Q: What is the target?

A: A mycothiol acetyltransferase from Clostridium, possibly just one domain of the protein. The binder is a 65-residue minibinder with two helices. All structures here are computed, and every change in binding is a prediction rather than a measurement.

Q: Here are the starting sequences.

Target: MIIKELNCLSSKLIKDIEKLISACNKFDGVEHEINLDEGFNFNKYMNWLFVIYEGDIAVSVLSIFAPRKEEGEISACTLPSYREKGYFKKLYTRAIEELRKYNIPKKLFICPKESKTGKEVIKKNNGIYKFAEYTMKFNKNEFVRLSKYTSKLIEININELDKISKVASVIYNESLEEARSTMKNAIEAKERIQFKLMFQKNDIGMVAVHFYNSKVSIFSVGILPEYRGFGLGREMMCMVLEYLVKNNYGQIFLEVNSDNNIAFKLYKSLGFEVTTEIDYYEK

Binder: MITRQFIRKLAKQVYEKYEEEEKKELKKAPEADKDKIIEELRKKLYEEFEEIADEYYPYLKNPKQ

Co-folded model of the target and the binder:
């Protein structure tokens, strides 16, 4: 048995771990994505990947995802035939020490909803459920279009930065300076389109789309508080979806936190279906 | 609102883009220049990662703060 603690990966190691993850996913019937991309963590010297080898076979892996110093997200898997033999505990003990060395106070365990073994391991290690995140995919066969609109969806450019930043500041409860920085980056990004929603000559909402390969993610959905409850969020989402369908984007996704029940119900009513649920546990 | 999954998706997509750019640049570069090209691309990648983290991570709302 060889235990490796790493902050960079060779091509061989990546292949070994991908095989391990694939075998676990197939056995568990899940699509667990464990981070293998170096360089995203706030500290480049921190070890973030922990792996156990038995001979030439990677049998257990744990990954830390920590883009900011406030928390580390832990995901892990162990080959089915090597489960309940203490491999996770050995990796976790080393991961905790690394988090302490770099003064990261909070840890979240990441577990696909369908992973019964993952939940059992987390609970045995005193992880407490906190929230979930849903990935939802648009099913155009279930799309119910509106026959008329009282609002207008408008693609924006840099000329509208200051105006939309005021809206974003209110929607996201952030300073105007913070909102302006985020909006500038969003408008200038080549893989994105930033929209605003106009109602009775007022800018009252926003939504963005992000393109990657043949996939589209809808994100940053928001309506000013005083305009909520009048169906304007539904109008906005319908117009974005009509634009995407008209332009032949067949793989349309969004993510939503389990605590955002209003948005979740809206997306369900529009024809979005949950495809993935990731549960988060804190210890 | 921004989710943790969306941030991870962005990071992965950025990494894949730079990995493909690295392959293209190394195919046409003289052997003597390859290490420098790798270093420059990696530095740019890490800068973009830092921008993503600074931009989006603070706007995560943890439902139990």
């Amino acid at each position: 048995m060889i235990i490796k603690e790493l902050n960079c990966l060779s091509s061989k190691l990546i292949k070994d771990i991908e095989k391990l993850i694939s075998a676990c996913n197939k056995f568990d019937g899940v699509e667990h994505e464990i981070n293998l991309d170096e360089g995203f963590n706030f500290n480049k010297y921190m070890n973030w990947l922990f792996v156990i080898y038995e001979g030439d076979i990677a049998v257990s892996v744990l990954s830390i995802f920590a883009p900011r110093k406030e928390e580390g997200e832990i995901s892990a898997c162990t080959l089915p035939s090597y489960r309940e033999k203490g491999y996770f505990k050995k990796l976790y003990t080393r991961a905790i020490e690394e988090l302490r060395k770099y003064n990261i106070p909070k840890k979240l365990f990441i577990c696909p909803k369908e992973s019964k073994t993952g939940k059992e391991v987390i609970k045995k290690n005193n992880g407490i459920y906190k929230f979930a995140e849903y990935t939802m995919k648009f099913n155009k066969n279930e799309f119910v279009r509106l026959s008329k609109y009282t609002s207008k969806l408008i693609e924006i450019n840099i000329n509208e930065l200051d105006k939309i930043s005021k809206v974003a500041s209110v929607i996201y409860n952030e300073s105007l300076e913070e909102a302006r920085s985020t909006m500038k980056n969003a408008i200038e990004a080549k893989e994105r389109i930033q929209f605003k929603l106009m109602f009775q000559k007022n800018d009252i909402g926003m939504v963005a789309v992000h393109f990657y390969n043949s996939k589209v993610s809808i994100f940053s959905v928001g309506i000013l508080p005083e305009y909520r409850g009048f169906g304007l969020g539904r109008e906005m989402m319908c117009m974005v979806l009509e634009y995407l369908v008209k332009n032949n984007y067949g793989q349309i996704f969004l993510e939503v936190n389990s605590d955002n029940n209003i948005a979740f119900k809206l997306y369900k009513s529009l024809g979005f279906e949950v495809t993935t649920e990731i549960d988060y546990y804190e210890k | 609102m921004i989710t943790r999954q969306f941030i991870r998706k962005l990071a992965k997509q950025v990494y894949e883009k730079y990995e493909e750019e690295e392959k293209k640049e190394l195919k046409k570069a003289p052997e003597a220049d390859k290490d420098k090209i790798i270093e420059e691309l990696r530095k740019k990648l890490y800068e973009e990662f830092e921008e993503i983290a600074d931009e989006y991570y603070p706007y995560l709302k943890n439902p139990k703060q």

Which site does the binder occupy?

A: It lies across target strands bearing Phe65, Glu73, Glu133, Phe219 and Glu255, and against a loop containing Asp37, Glu38, Gly39 and Phe40, so it meets both aromatic and acidic side chains. Each trial is compared with the parent, the best design up to that point.

Q: Is Thr3Asn with Lys12Arg predicted to be deleterious to binding?

A: Yes, deleterious, and the parent stays. In the parent, Thr3 nestles against the target's Glu133, Glu255 and Val256, while Lys12 only grazes Asp37. The variant has no reliable modelled placement, so its contacts cannot show which mutation is responsible.

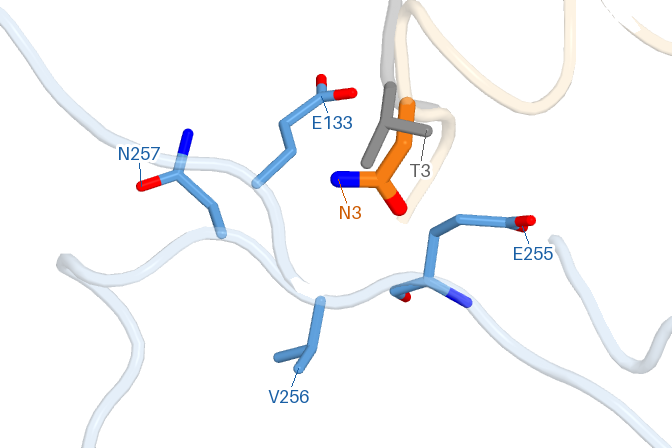
Thr3Asn near Glu133, Glu255 and Val256, with the old side chain gray, the new one orange and target residues blue. Throughout, dashed lines are the polar contacts of just the one model drawn; the discussion ignores those that don't recur across predictions.

Q: What's the likely effect of Phe49Ser?

A: Likely a large gain in binding, and this becomes the parent. Both side chains, on the second helix, touch the target's Gly39 and Phe40. Elsewhere, the binder's Ile7 reaches Phe65 and its Arg8 reaches Asn35 and Ile110, although Lys17 loses a salt bridge to Glu191. Perhaps the small serine lets the binder settle closer than the bulky ring allows.

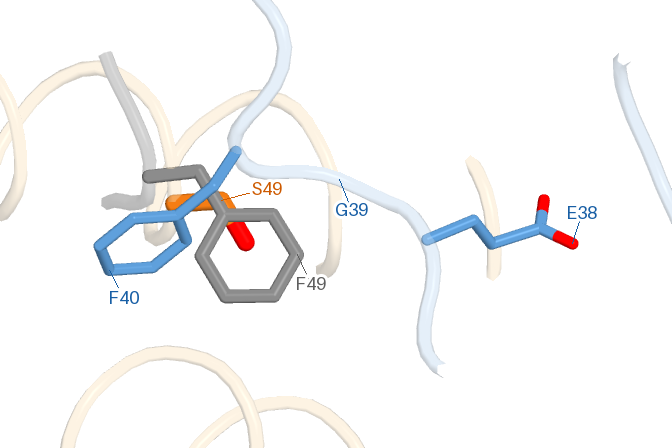
Phe49Ser beside the target's Glu38, Gly39 and Phe40.

Q: Is the Thr3Tyr variant predicted to bind the target more strongly?

A: No, it appears to bind far more weakly and is dropped. Again the complex cannot be modelled with confidence. This mutation stands alone, so position 3 itself matters. The space by the target's Glu133, Glu255 and Val256 may suit a compact, branched threonine better than either replacement.

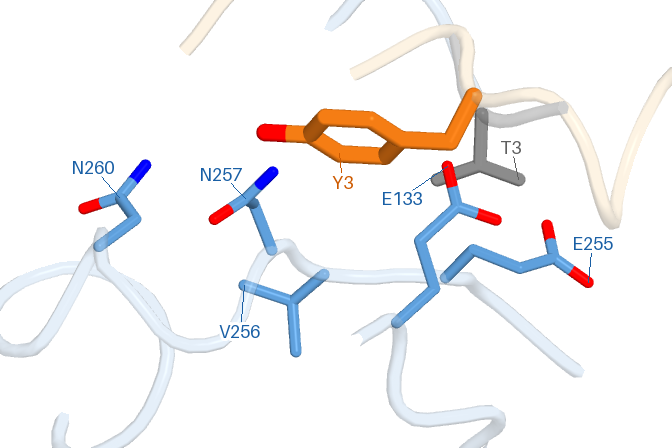
Thr3Tyr with the target's Glu133, Glu255, Val256 and Asn257.

Q: Is the Lys12Arg, Ala53Lys variant predicted to be the better binder here?

A: Yes, predicted better, and both mutations are kept. Arg12 turns a glancing contact with the target's Asp37 into a salt bridge. Lys53 touches Phe40, as alanine does, and adds a hydrogen bond to its backbone. The binder's Arg8 also gains a salt bridge to Glu33, while Tyr57 lets go of Pro67 and Glu71. Positive side chains plausibly suit this acidic loop, but the credit cannot be divided. The result does cast suspicion on Thr3Asn in the first trial.

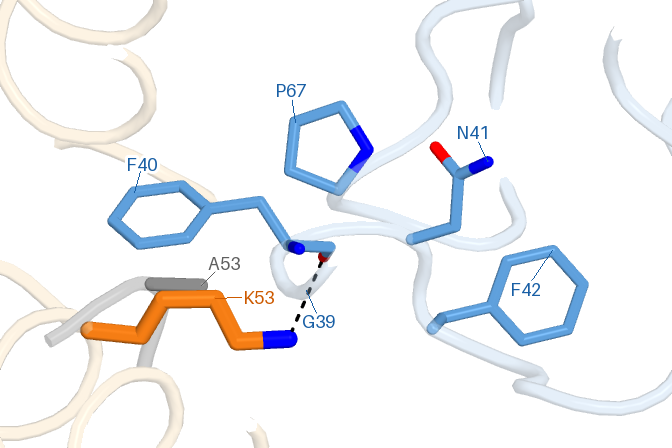
Ala53Lys next to the target's Gly39, Phe40 and Asn41.

Q: Is Tyr59Phe expected to be deleterious to binding?

A: No, it is predicted to be neutral, so tyrosine stays. Removing the hydroxyl costs a hydrogen bond to the target's Ser220, but the ring still rests against Tyr172 and touches Ser220. That bond seems to be worth little.

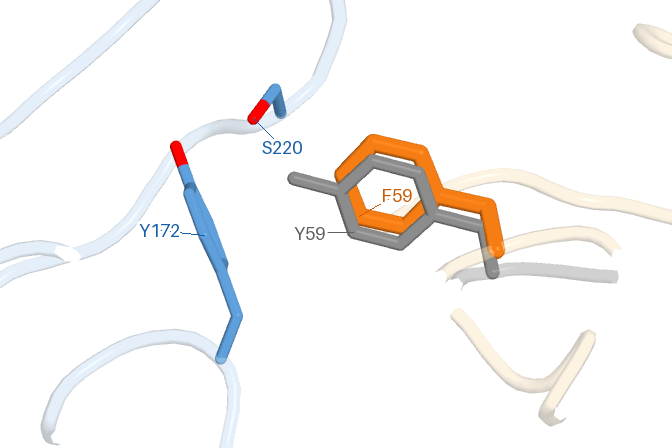
Tyr59Phe with the target's Tyr172 and Ser220.

Q: What's the likely effect of Lys64Pro?

A: Likely no real change, and it is not kept. In this parent, Lys64 sits in the binder's tail without a lasting target contact, and proline merely brushes Asn257. A residue so loosely engaged probably has little to gain or lose.

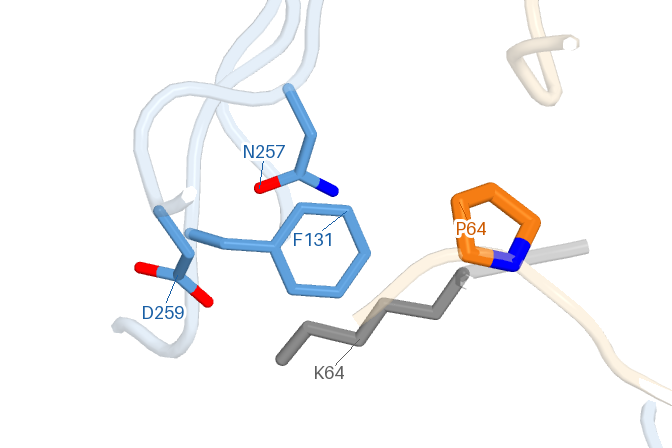
Lys64Pro near the target's Phe131, Asn257 and Asp259.

Q: Is the Gln5Ala, Ser49Glu variant predicted to bind more strongly?

A: No, it appears to bind far more weakly, so the parent stands. Alanine keeps the main-chain hydrogen bond to the target's Glu133 but loses glutamine's side-chain bonds to Glu133 and Thr135, and its contact with Ile278. Glu49 gives up the hydrogen bond that serine makes to the Gly39 backbone in this parent, and puts a negative charge near Asp37. The binder's Arg8 also leaves Glu33. Either mutation could account for the loss.

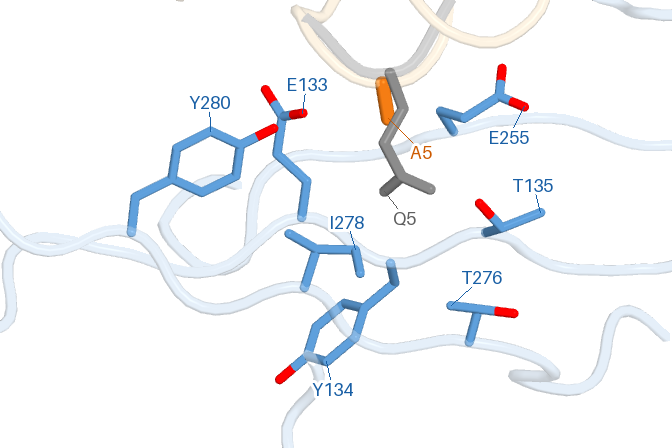
Gln5Ala among the target's Glu133, Thr135, Glu255 and Ile278.

Q: Is the Ser49Thr, Lys53Ile variant predicted to be the better binder?

A: No, predicted far worse, and it is discarded. Thr49 preserves the hydrogen bond to the target's Gly39 but adds a methyl group. Ile53 cannot donate lysine's hydrogen bond to the Phe40 backbone and touches Pro67 instead. The binder's Ile7 loses Phe40, and its Arg8 loses Glu33. Crowding at 49, the missing bond at 53, or both may unsettle the fit against the loop.

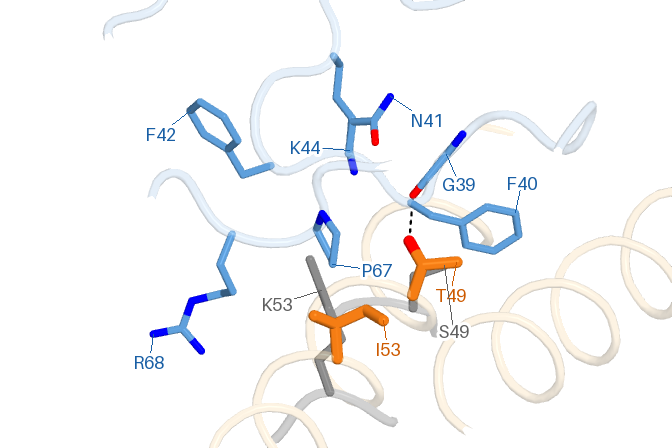
Lys53Ile and Ser49Thr around the target's Gly39, Phe40 and Pro67.

Q: Is Arg42Lys with Tyr57Leu predicted to be deleterious to binding?

A: No, it is predicted to be advantageous, and this is the new parent. Lys42 retains the salt bridge to the target's Glu38, though not arginine's hydrogen bond to the Asn7 backbone. Tyr57 only skims Glu178, whereas Leu57 lies against Pro67 and Arg68. The binder's Thr3 and Phe6 gain hydrogen bonds to Glu255 and its Lys53 gains one to the Asn41 backbone, while Ser49 loses its bond to Gly39. Leucine's hydrophobic contact is a plausible cause, but neither mutation is tested alone.

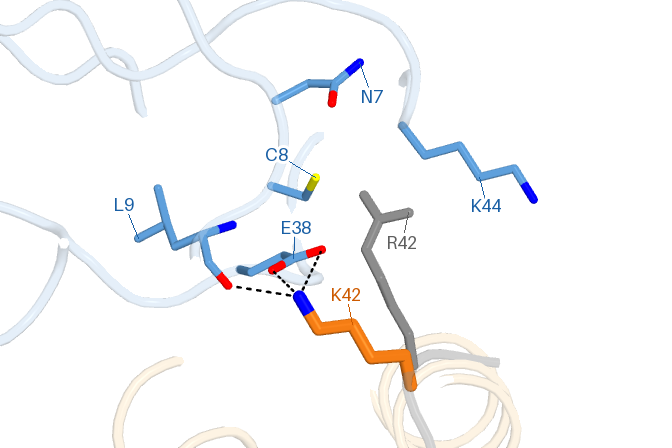
Arg42Lys near the target's Asn7 and Glu38.

Q: What's the likely effect of Val14Ile?

A: Likely no real change, so valine remains. Both residues lean from the first helix onto the target's Phe40, and the extra carbon finds no new partner. The hydrogen bonds from the binder's Thr3 and Phe6 to Glu255 disappear without evident cost, which suggests they are not essential.

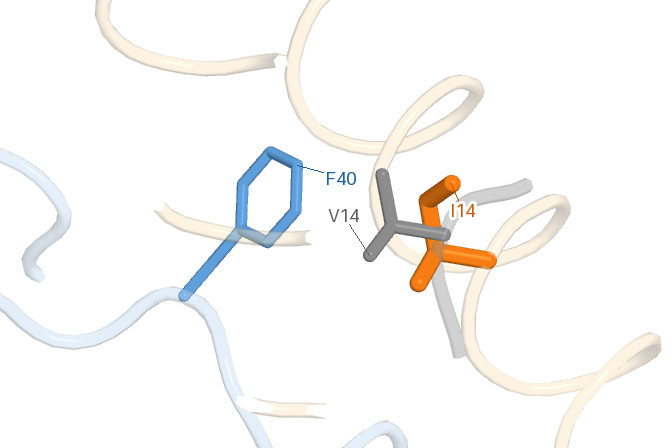
Val14Ile against the target's Phe40.

Q: Is the Gln5Met variant predicted to bind more strongly?

A: No, it appears comparable and is not adopted. Methionine gives up the side-chain hydrogen bonds to the target's Glu133 and Thr135, but keeps the main-chain bond and spreads over Tyr134, Glu255, Thr276 and Ile278. Broader packing may make up for the polar contacts, something alanine is too short to do.

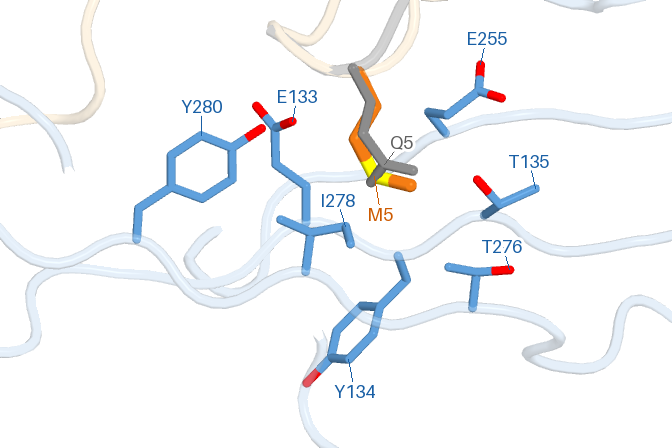
Gln5Met with the target's Glu133, Tyr134, Thr276 and Ile278.

Q: Is the Ser49Glu, Leu60Ile variant predicted to be the better binder?

A: No, predicted far worse, and the parent holds. Ile60 touches the target's Arg68 just as leucine does, while Glu49 again brings its charge close to Asp37. The binder's Gln5 slips from Ile278, and its Arg8 from Glu33. Glu49 now features in two large losses with different partners, which points to repulsion or bulk there, without proving it.

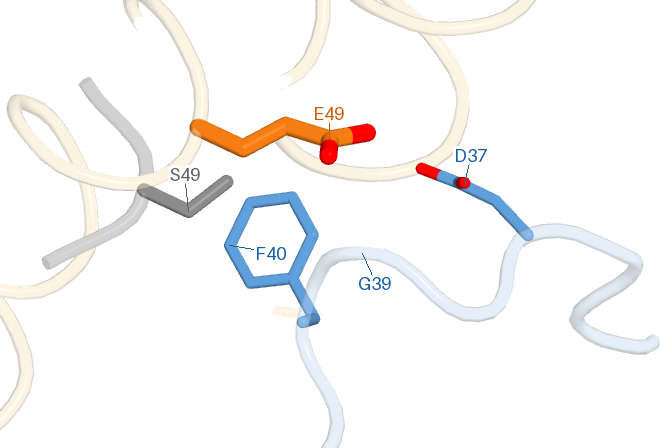
Ser49Glu beside the target's Asp37, Gly39 and Phe40.

Q: Is Arg4Tyr expected to be deleterious to binding?

A: No, it is predicted to be neutral, and arginine stays. Arg4 forms a salt bridge with the target's Glu71 but also sits near the positive Arg68 and Lys106. Tyrosine removes both attraction and repulsion, while keeping contact with Leu108, Phe131 and Tyr280 and the main-chain bond to Glu133. Filling this space may matter more than charge.

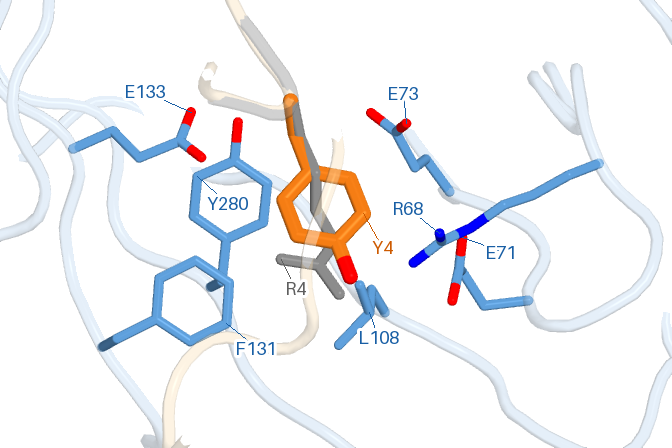
Arg4Tyr among the target's Glu71, Leu108, Phe131 and Tyr280.

Q: What's the likely effect of Arg12Pro with Gln13Arg?

A: Likely a large loss in binding, so neither is kept. Pro12 forfeits the salt bridge to the target's Asp37. Arg13 stays against Tyr212 but lacks glutamine's hydrogen bond to His210. Proline also has no backbone NH and may distort the first helix, which would fit the binder's Arg8 leaving Glu33 and its Ala11 leaving Phe65. The two effects cannot be separated.

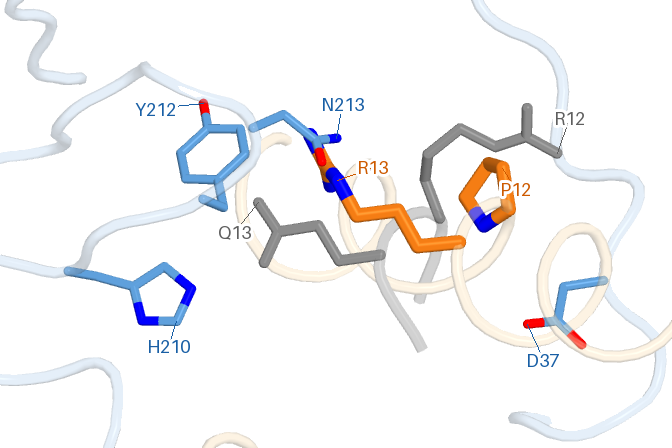
Gln13Arg and Arg12Pro near the target's Asp37, His210 and Tyr212.

Q: Is the Glu55Gln, Pro58His variant predicted to bind more strongly?

A: No, it appears comparable, and the parent is unchanged. Position 55 trades the target's Asn185 for Ala189 and a main-chain hydrogen bond to Arg192. His58 hydrogen-bonds to Glu174, which proline scarcely reaches, and touches Thr182. The contacts do not explain why these additions bring no gain.

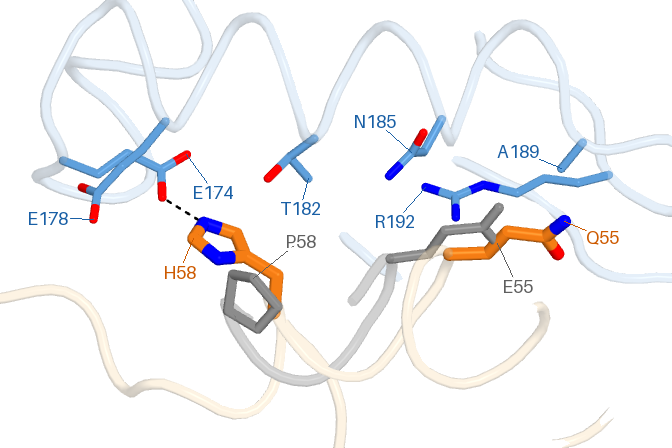
Glu55Gln and Pro58His with the target's Glu174, Thr182, Asn185 and Arg192.

Q: Is the Ser49Asn, Leu57Asp variant predicted to be the better binder?

A: No, predicted worse, and it is set aside. Asn49 stays against the target's Gly39 and Phe40 and even hydrogen-bonds to the Gly39 backbone. Asp57 abandons Pro67 and Arg68 for a faint contact with Thr182, and the binder's Arg8 again loses contact with Glu33. Lost hydrophobic packing at 57 or extra size at 49 could be responsible.

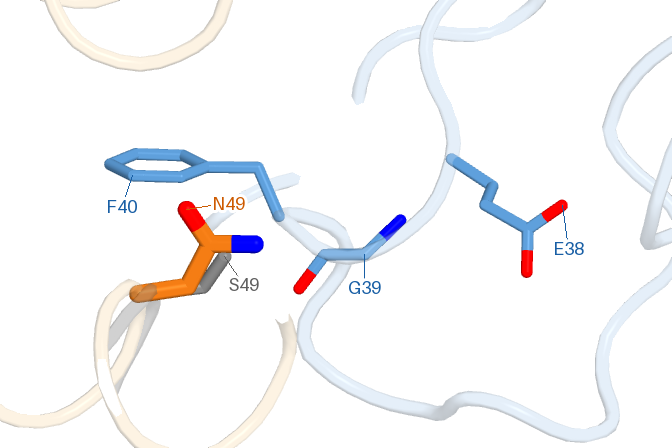
Ser49Asn beside the target's Glu38, Gly39 and Phe40.

Q: Is Gln13His with Tyr59His predicted to be deleterious to binding?

A: No, it is neutral in the predictions, and is not carried forward. His13 hydrogen-bonds to the target's Glu191 instead of His210 and still touches Tyr212. His59 meets Tyr172 and Thr182, as tyrosine does in this parent. These seem to be roughly even exchanges.

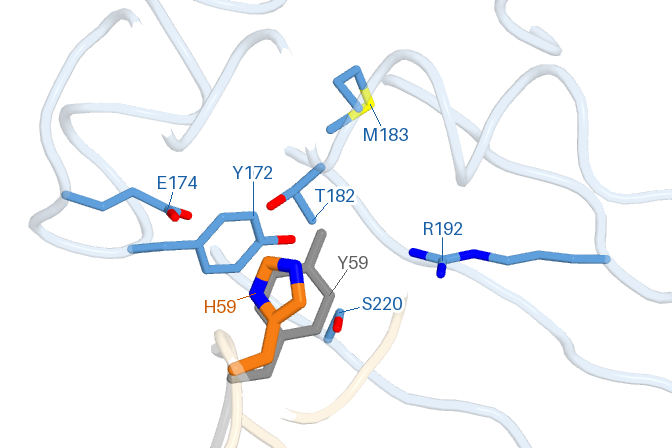
Tyr59His near the target's Tyr172 and Thr182.

Q: Which design is best overall?

A: The one carrying Lys12Arg, Arg42Lys, Phe49Ser, Ala53Lys and Tyr57Leu. It is predicted to bind far better than the starting design, and its interface is modelled with confidence.

Final binder: MITRQFIRKLARQVYEKYEEEEKKELKKAPEADKDKIIEELKKKLYEESEEIKDEYLPYLKNPKQ

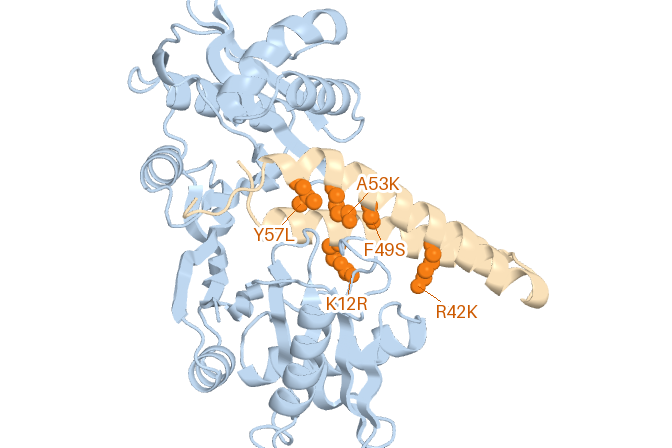
The final complex, with the target pale blue, the binder pale orange and side chains that differ from the start as orange spheres.

Q: What does this target want from a binder?

A: Along the target's strands, the predictions favor a compact threonine at binder position 3, a large side chain at 4, and a long one such as glutamine or methionine at 5. The binder's Ile7, Leu10, Ala11, Val14 and Ile52 give the target's Phe40 a hydrophobic surface. The binder's Arg8 is never mutated, but its contact with Glu33 repeatedly vanishes in variants predicted to be weaker.

Against the acidic loop, they favor a small serine at 49, the clearest single gain. With less certainty, since these mutations come in pairs, they favor positive residues at 12 and 42 facing Asp37 and Glu38, lysine at 53 to reach the loop's backbone, and leucine at 57 against Pro67 and Arg68. Positions 14, 59 and 64 tolerate the substitutions tried.

They argue against tyrosine at 3 and phenylalanine at 49. From paired mutations, they also caution against asparagine at 3, anything larger than serine at 49, especially glutamate, proline at 12, isoleucine at 53 and aspartate at 57.